The starting design is an antibody Fv set against a PqqD family chaperone of lasso peptide biosynthesis, from Actinomycetes. All structures and outcomes here are computed predictions, and none comes from an assay.

Target sequence: MKQNDQTGATRFSRASTEYGDVVLDEKKGKYWHLNETATLVLTIFQQGGNHESAVSKLVAEYNVDAATAQVDVTVLYDQLQKVGLI

Starting design: VH: EVQLVESGGGLVQPGGSLRLSCAASGFTFSYADFHWVRQAPGKGLEWVARINDSGSKTRYADSVKGRFTISADTSKNTAYLQMNSLRAEDTAVYYCARDDADSILSGGILHYWGQGTLVTVSS VL: DIQMTQSPSSLSASVGDRVTITCRASQDIYHYRIYPLAWYQQKPGKAPKLLIYWASELESGVPSRFSGSGSGTDFTLTISSLQPEDFATYYCQQYGETPLTFGQGTKVEIK

The predicted pose of the binder on its target:
Amino acid sequence: MKQNDQTGATRFSRASTEYGDVVLDEKKGKYWHLNETATLVLTIFQQGGNHESAVSKLVAEYNVDAATAQVDVTVLYDQLQKVGLI
Amino acid sequence: EVQLVESGGGLVQPGGSLRLSCAASGFTFSYADFHWVRQAPGKGLEWVARINDSGSKTRYADSVKGRFTISADTSKNTAYLQMNSLRAEDTAVYYCARDDADSILSGGILHYWGQGTLVTVSS
Amino acid sequence: DIQMTQSPSSLSASVGDRVTITCRASQDIYHYRIYPLAWYQQKPGKAPKLLIYWASELESGVPSRFSGSGSGTDFTLTISSLQPEDFATYYCQQYGETPLTFGQGTKVEIK
């Protein structure tokens, strides 16, 4: 079974920039430019982390409370899932 | 509805100081890069400064380095521009601008702009 | 620093005309398989409004008569059929590296 029939790493190209990551959907020709927070959270989910891991990381790295971070992780997860990056 | 509202502009003498604020509201995601862009009367757009979403990185145009300081308070969704040692050539409308964090697409793209605040540096 | 030069500085056109504005970068702005080049519209007394990003991607809510193209150092904004609300000043901008730089602007006026 070919991996190219499914969404995966070979369909998406990712490069780091000063402003975060650029992600290209090679098949659709669409671009996303993730800021540092979005990049961090994407990396956590791609490495098998969960919502609590992402929330804990945002609280530790940014000056935000846990309730705010929980909302933000939910927003990011939904958007990342909608565009197929997770 | 998303908004950026600048405040703190006014008339100041050369050598003076002003602090501009940019209050963001209506965004569903708390983390964004903020920019200040200015436009002198009858002139084009000039990028001034940027702060990234974490606040860890700042960048400035050469014309303002050492005199202006950009900062942000993520908990208040507000960015600031501290302007010191003001000169006549700093006279401009100052816009804040922000990327579109609601679509997770950001990084130098100025999706949202405030209405601007006028800074006049004159004796 | 990357300097952006627009042409023309101003133009006069009638409703229904096809309008083309060019923008030249002082060096190639190709960056991670994209061109970080944006176009903005600004009307007097108003903030700029984003039209195009990544050289050719239309911002949500922008009419389809606007299009962007180009590569390397040469980029173009086209308005296929000019409307009364399109009389404004247009700016290109590179955002691939700091300092972010704008073209000097192109004023589109009614003929």

Numbering runs sequentially along each chain rather than by an antibody scheme. Binder residues carry VH or VL, and all others belong to the target.

In CDR-H1, VH Phe29 and VH Tyr31 lie against the target's helices around Thr37 and Asp72. CDR-H2 makes polar contacts with Asn35, Glu36 and Thr37. From CDR-H3, VH Ile104 touches Leu76 and Gln79, and VH Leu105 touches Trp32, while CDR-L1 covers neighbouring strands. Each round is compared with the parent sequence, the best design up to that point.

## Round 1: CDR-L1

What happens when VL I34T puts a small polar side chain in place of a hydrophobic one? The replacement is predicted to be harmless. Threonine rests on the target's Tyr31 as isoleucine does, and VL Trp54 picks up a contact with His33. Both side chains branch at the beta carbon, which may be enough to preserve the fit. The parent sequence stays.

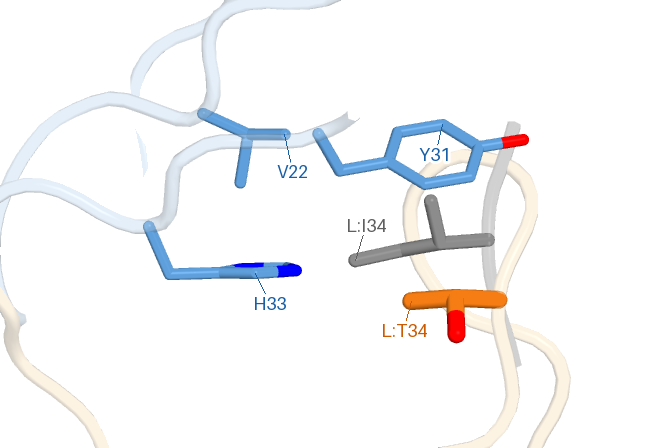
VL I34T is shown with the target's Val22, Tyr31 and His33, the old side chain in gray, the new one in orange and target residues in blue. These views use one predicted model apiece and draw its polar contacts as dashes; the discussion ignores those that don't recur across predictions.

## Round 2: CDR-L3

Does the larger, greasier side chain of VL T98L make a difference? It too is predicted to be harmless. Threonine only grazes the target loop at Glu18 and Tyr19, whereas leucine settles against both. More contact does not by itself raise predicted affinity, and the replacement is not kept.

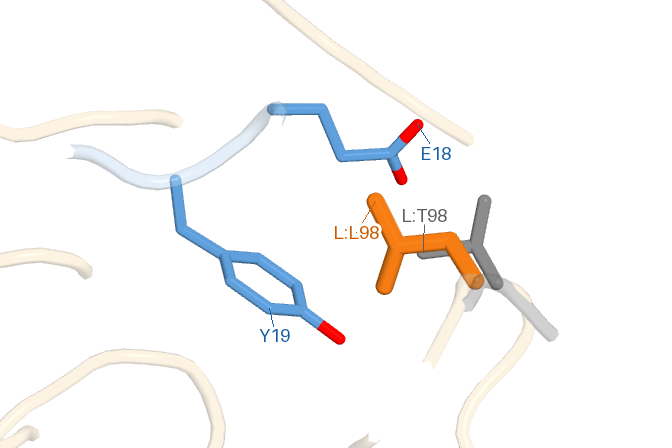
VL T98L is shown beside the target's Glu18 and Tyr19.

## Round 3: CDR-H2

How does the design take VH D53W, a bulky ring in place of a short acid? The change is predicted to be harmless. Aspartate hydrogen-bonds to Asn35, Thr37 and the backbone of Glu36, but also sits near Glu36's negative charge. Tryptophan gives up these bonds and leans on Tyr62 and Val64, while CDR-H1 loses hydrogen bonds too. The new packing may offset the losses. The parent sequence stands.

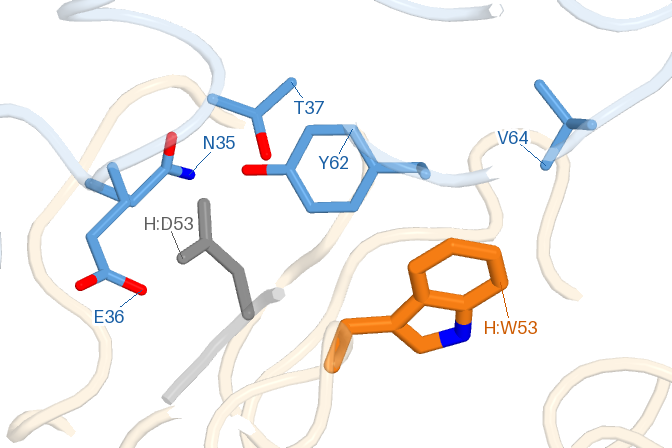
VH D53W is shown with the target's Asn35, Glu36, Thr37, Tyr62 and Val64.

## Round 4: CDR-H2 and CDR-H3

What comes of enlarging two residues with VH N52Q/G107I? The pair is predicted to be harmful and is dropped. In the parent sequence, VH Asn52 hydrogen-bonds to Glu36 and VH Gly107 lies at the fringe of His33. The variant has no reliable modelled placement, so its contacts explain nothing. A longer amide could misplace the bond, or isoleucine could crowd the loop, but the two cannot be separated.

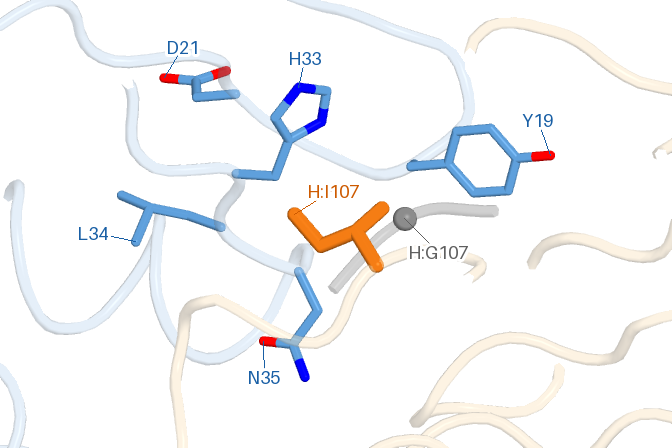
VH G107I is shown near the target's Tyr19, His33, Leu34 and Asn35.

## Round 5: CDR-H3 and CDR-L1

Suppose one tyrosine is added and another removed, with VH L105Y and VL Y32L: what follows? Together they are predicted to be harmless. VH Tyr105 keeps leucine's contact with Trp32, adds a hydrogen bond to it and reaches His33. VL Leu32 meets Val22, abandoning tyrosine's hold on Ala15, Ser16 and Thr17. Gains and losses may cancel, and neither replacement is kept.

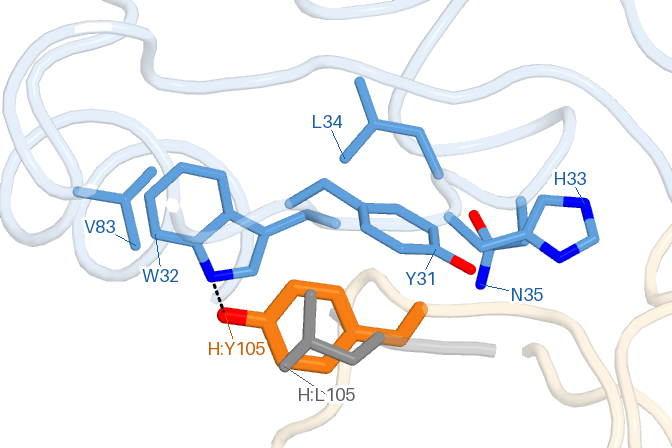
VH L105Y is shown with the target's Tyr31, Trp32, His33 and Val83.

## Round 6: CDR-H1 and CDR-H3

How do two small hydroxyl side chains fare in VH Y31T/G107S? This combination is predicted to be harmful. VH Tyr31 spans Thr37, Leu58, Tyr62, Val64 and Asp72, a patch threonine is probably too short to cover. However, the variant cannot be placed on the target with confidence, and losing the flexible glycine near His33 could also be responsible. The parent sequence remains.

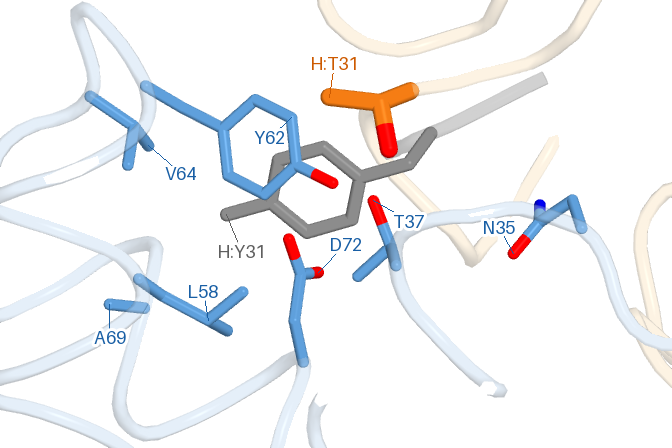
VH Y31T is shown among the target's Thr37, Leu58, Tyr62, Val64 and Asp72.

## Round 7: CDR-H3

What does VH S106I do to the middle of this loop? It is predicted to be harmless and is not adopted. Serine hardly reaches His33, while with isoleucine the two backbones share a hydrogen bond. Such a bond reflects how the loop lies along the target strand and need not depend on a hydrophobic side chain.

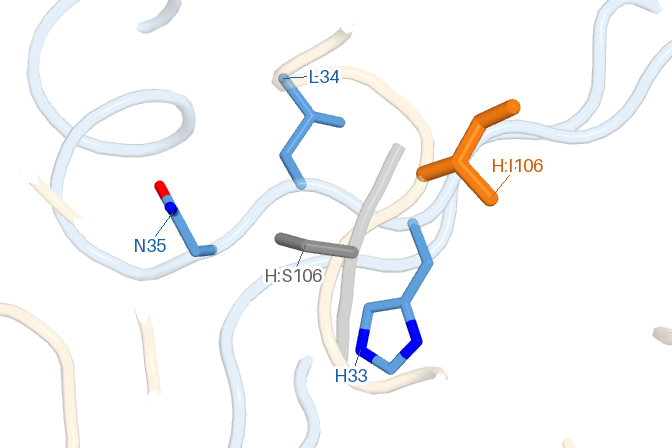
VH S106I is shown beside the target's His33, Leu34 and Asn35.

## Round 8: CDR-L3

Does the positive charge of VL L100R matter? The replacement is predicted to be harmless. Leucine has no lasting contact with the target, and arginine only brushes Tyr19. VL Thr98 gains a hydrogen bond to Glu18, but the arginine forms no salt bridge with that acid, perhaps because it is too peripheral. The parent sequence is unchanged.

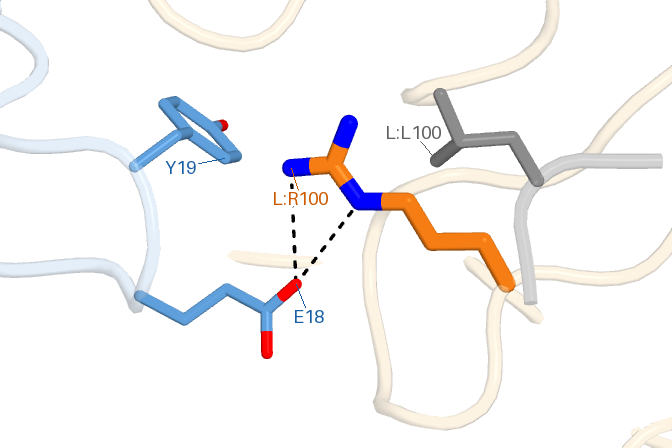
VL L100R is shown near the target's Glu18 and Tyr19.

## Round 9: CDR-H1 and CDR-H3

What is the effect of VH Y31F/G108I, which makes two positions more hydrophobic? The pair is predicted to be helpful and becomes the parent sequence. VH Phe31 covers the same patch as tyrosine, though without the hydrogen bonds to Asp72 and Asn35. VH Ile108 lies against Tyr19 and His33, where glycine made no steady contact. Burying more nonpolar surface is a plausible reason, but neither replacement can take the credit alone.

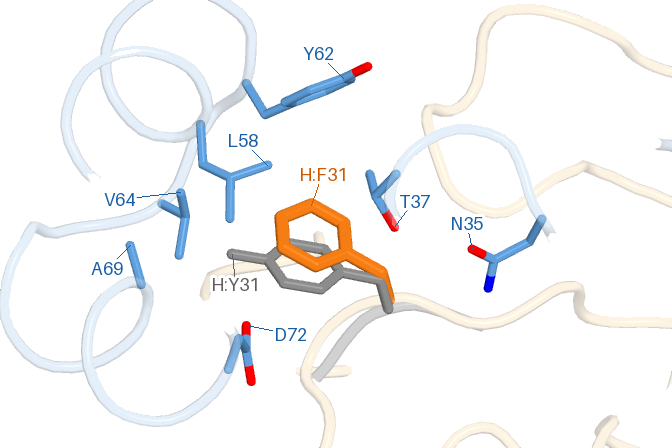
VH Y31F is shown among the target's Asn35, Thr37, Leu58, Tyr62, Val64 and Asp72.

## Round 10: CDR-H3

What happens when VH L105S shrinks a hydrophobic side chain? The predictions find it harmless. Leucine now touches Trp32 and Val83, and serine keeps only Trp32. Neighbouring VH Ile104 gains a contact with Trp32, which may compensate. The position seems undemanding, and leucine stays.

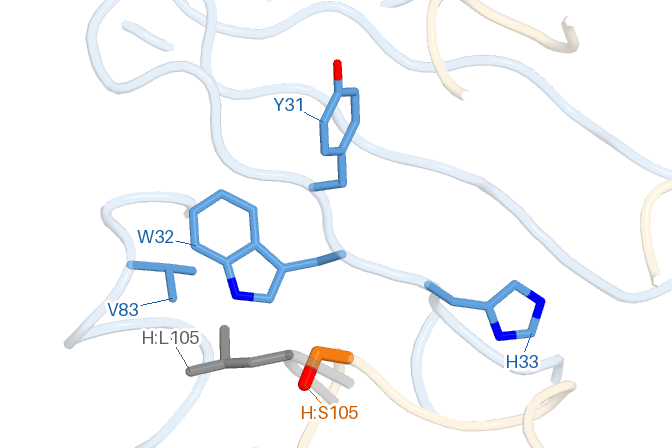
VH L105S is shown with the target's Trp32, His33 and Val83.

## Round 11: CDR-H1

Does one extra methyl group, from VH S30T, change anything? It is predicted to be harmless. Threonine retains serine's backbone and side-chain hydrogen bonds to Asp72 and adds a contact with Thr68 on the same helix. The two alcohols appear interchangeable here, and the parent sequence keeps serine.

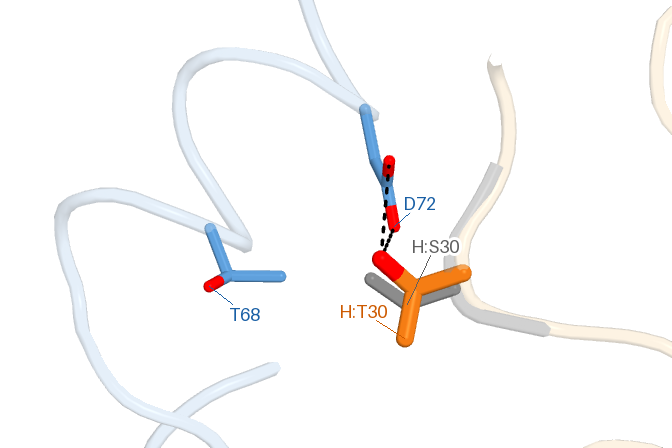
VH S30T is shown beside the target's Thr68 and Asp72.

## Round 12: CDR-H2 and CDR-L3

How do VH R50K and VL E97D behave, given that both conserve charge? Together they are predicted to be harmful and are discarded. VH Arg50 rests on Tyr19 and hydrogen-bonds to the backbone of Glu18, whereas lysine scarcely reaches Tyr19. VL Glu97 only skims this loop, but aspartate sits near the like charge of Glu18. Losing arginine's flat, bond-donating tip could be the cause, as could the repulsion.

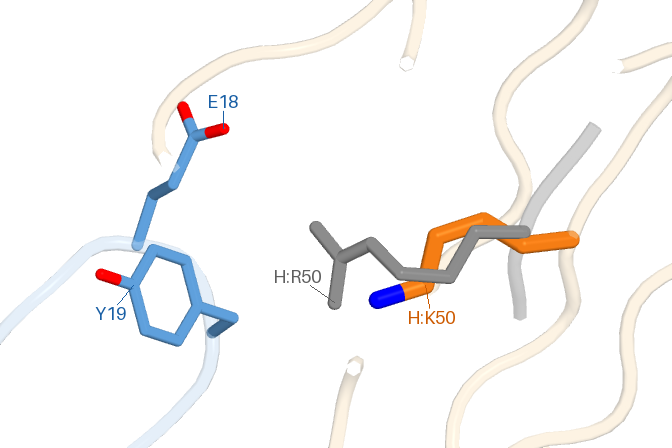
VH R50K is shown with the target's Glu18 and Tyr19.

## Round 13: CDR-H2

What does reversing a charge with VH D53R bring? The reversal is predicted to be harmful, so aspartate stays. Arginine forms no salt bridge with Glu36 and makes only glancing contact with Thr37, Tyr62 and Val64. Aspartate's hydrogen bonds disappear, as do those from VH Ser54 and VH Ser56 to Glu36, although VH Lys57 pairs with that acid. Tryptophan, tried on an earlier parent sequence, offered packing in exchange for the lost bonds, while arginine seems to offer little.

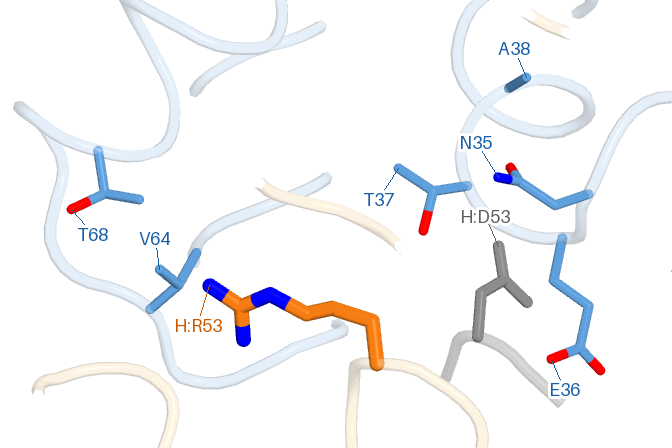
VH D53R is shown with the target's Asn35, Glu36, Thr37 and Val64.

## Round 14: CDR-H3

How does the loop respond to two polar side chains, VH L105R/I108N? The double replacement is predicted to be harmless and is not kept. VH Arg105 still lies on Trp32 but leaves Val83, which VH Ile104 takes up. VH Asn108 loses His33 yet stays against Tyr19 and hydrogen-bonds to it. Neither position appears to need a strictly hydrophobic residue.

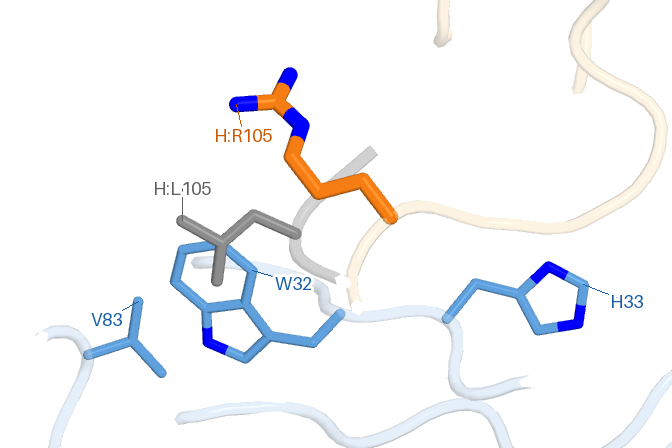
VH L105R is shown beside the target's Trp32, His33 and Val83.

## Round 15: CDR-H2 and CDR-L1

What results from combining VH S56R with VL H31Y? This pairing is predicted to be helpful, and both enter the parent sequence. VH Ser56 hydrogen-bonds to Glu36, while the longer, positive arginine forms salt bridges with both Glu36 and Glu61. VL His31 just grazes Thr17, and its tyrosine successor has no stable contact in this model. The salt bridges are the likelier explanation, though the arginine is not tested alone.

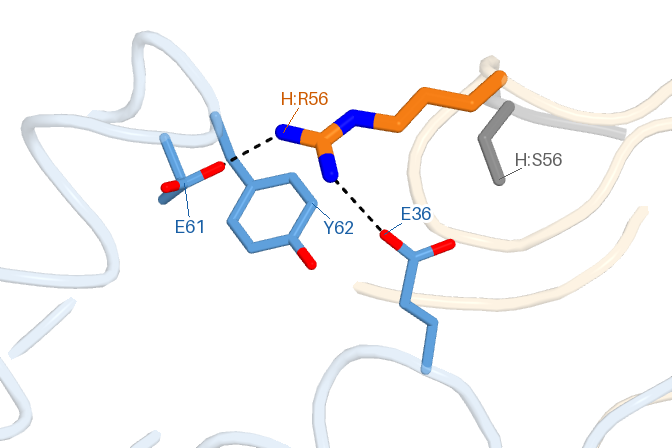
VH S56R is shown with the target's Glu36, Glu61 and Tyr62.

## Round 16: CDR-H1

How does trading a ring for a branched chain, VH F29I, turn out? It is predicted to be helpful and is carried forward. Phenylalanine touches Asp72 and Leu76, and isoleucine adds Val75 on the same helix. Nearby, VH Phe31 gains a backbone hydrogen bond to Asp72 but leaves Leu58, and VH Ser30 loses its side-chain bond to Asp72. The compact side chain may let the loop sit better against the helix.

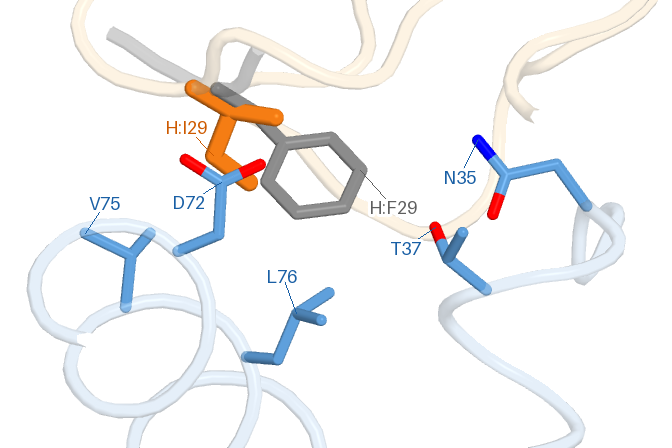
VH F29I is shown with the target's Thr37, Asp72, Val75 and Leu76.

## Round 17: CDR-H3

And what of the opposite trade, VH I104F? This replacement is also predicted to be helpful and joins the parent sequence. Isoleucine contacts Leu76, Gln79 and Leu80. Phenylalanine keeps those and extends to Trp32, Leu34 and Val83, while its backbone hydrogen bond moves from Gln79 to His33. VH Leu105 loses its contacts with Trp32 and Val83. The ring appears to fill a largely hydrophobic space between strand and helix that isoleucine only partly occupies.

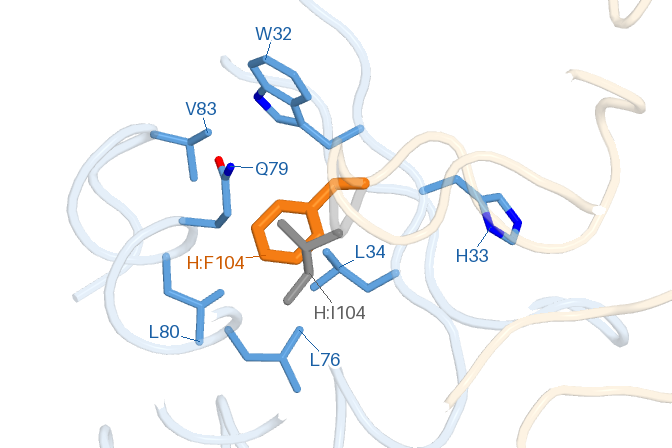
VH I104F is shown among the target's Trp32, His33, Leu34, Leu76, Gln79, Leu80 and Val83.

## Round 18: CDR-H1 and CDR-L1

What happens with the smaller side chains of VH F31V and VL Y32H? They are predicted to be very harmful and are rejected. VH Val31 keeps only Tyr62, losing Thr37, Val64, Asp72 and the backbone hydrogen bonds. VL His32 touches Thr17, whereas tyrosine lies on Ala15 and Val22 and bonds through its backbone to the target's Tyr31. Round 6 also shrinks VH position 31 and fares poorly, while round 5 tolerates leucine at VL position 32. That points toward the lost VH ring without isolating it.

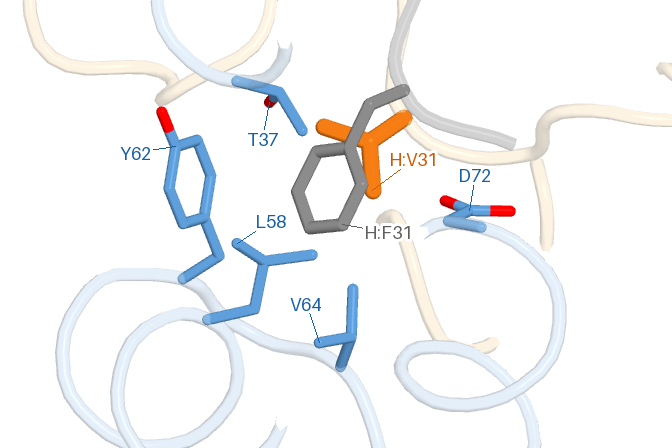
VH F31V is shown among the target's Thr37, Leu58, Tyr62, Val64 and Asp72.

## The design and its target

The best design carries VH F29I/Y31F/S56R/I104F/G108I and VL H31Y, and is predicted to bind far better than the start. In its confidently modelled interface, VL Tyr31 now lies against Thr17, Tyr19, Val22 and His33, so it may contribute more than round 15 suggests.

Final design: VH: EVQLVESGGGLVQPGGSLRLSCAASGFTISFADFHWVRQAPGKGLEWVARINDSGRKTRYADSVKGRFTISADTSKNTAYLQMNSLRAEDTAVYYCARDDADSFLSGIILHYWGQGTLVTVSS VL: DIQMTQSPSSLSASVGDRVTITCRASQDIYYYRIYPLAWYQQKPGKAPKLLIYWASELESGVPSRFSGSGSGTDFTLTISSLQPEDFATYYCQQYGETPLTFGQGTKVEIK

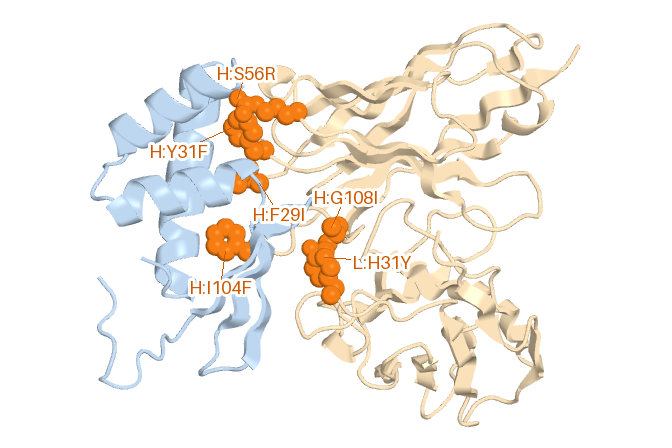
The whole final complex is shown with the target in pale blue, the binder in pale orange and the side chains that differ from the start as orange spheres.

The predictions favor hydrophobic side chains matched in shape to their sites. The clearest cases are phenylalanine at VH 104, between Trp32 and the helix bearing Leu76, and isoleucine at VH 29 against that helix. Evidence from paired replacements also favors an aromatic ring at VH 31 over Thr37, Tyr62 and Val64, and isoleucine or asparagine at VH 108 against Tyr19.

For polar contacts, the favored designs have arginine at VH 56 reaching Glu36 and Glu61, arginine at VH 50 beside Tyr19, and hydrogen bonds from VH Asn52 and VH Asp53 around Glu36. VH 105, VH 106 and VL 34, 98 and 100 tolerate the replacements tried, with no predicted gain.

The predictions argue against arginine at VH 53, despite the acid nearby. Less certainly, since each comes with a second change, they disfavor small residues at VH 31, replacing VH Gly107, glutamine at VH 52, lysine at VH 50 and aspartate at VL 97.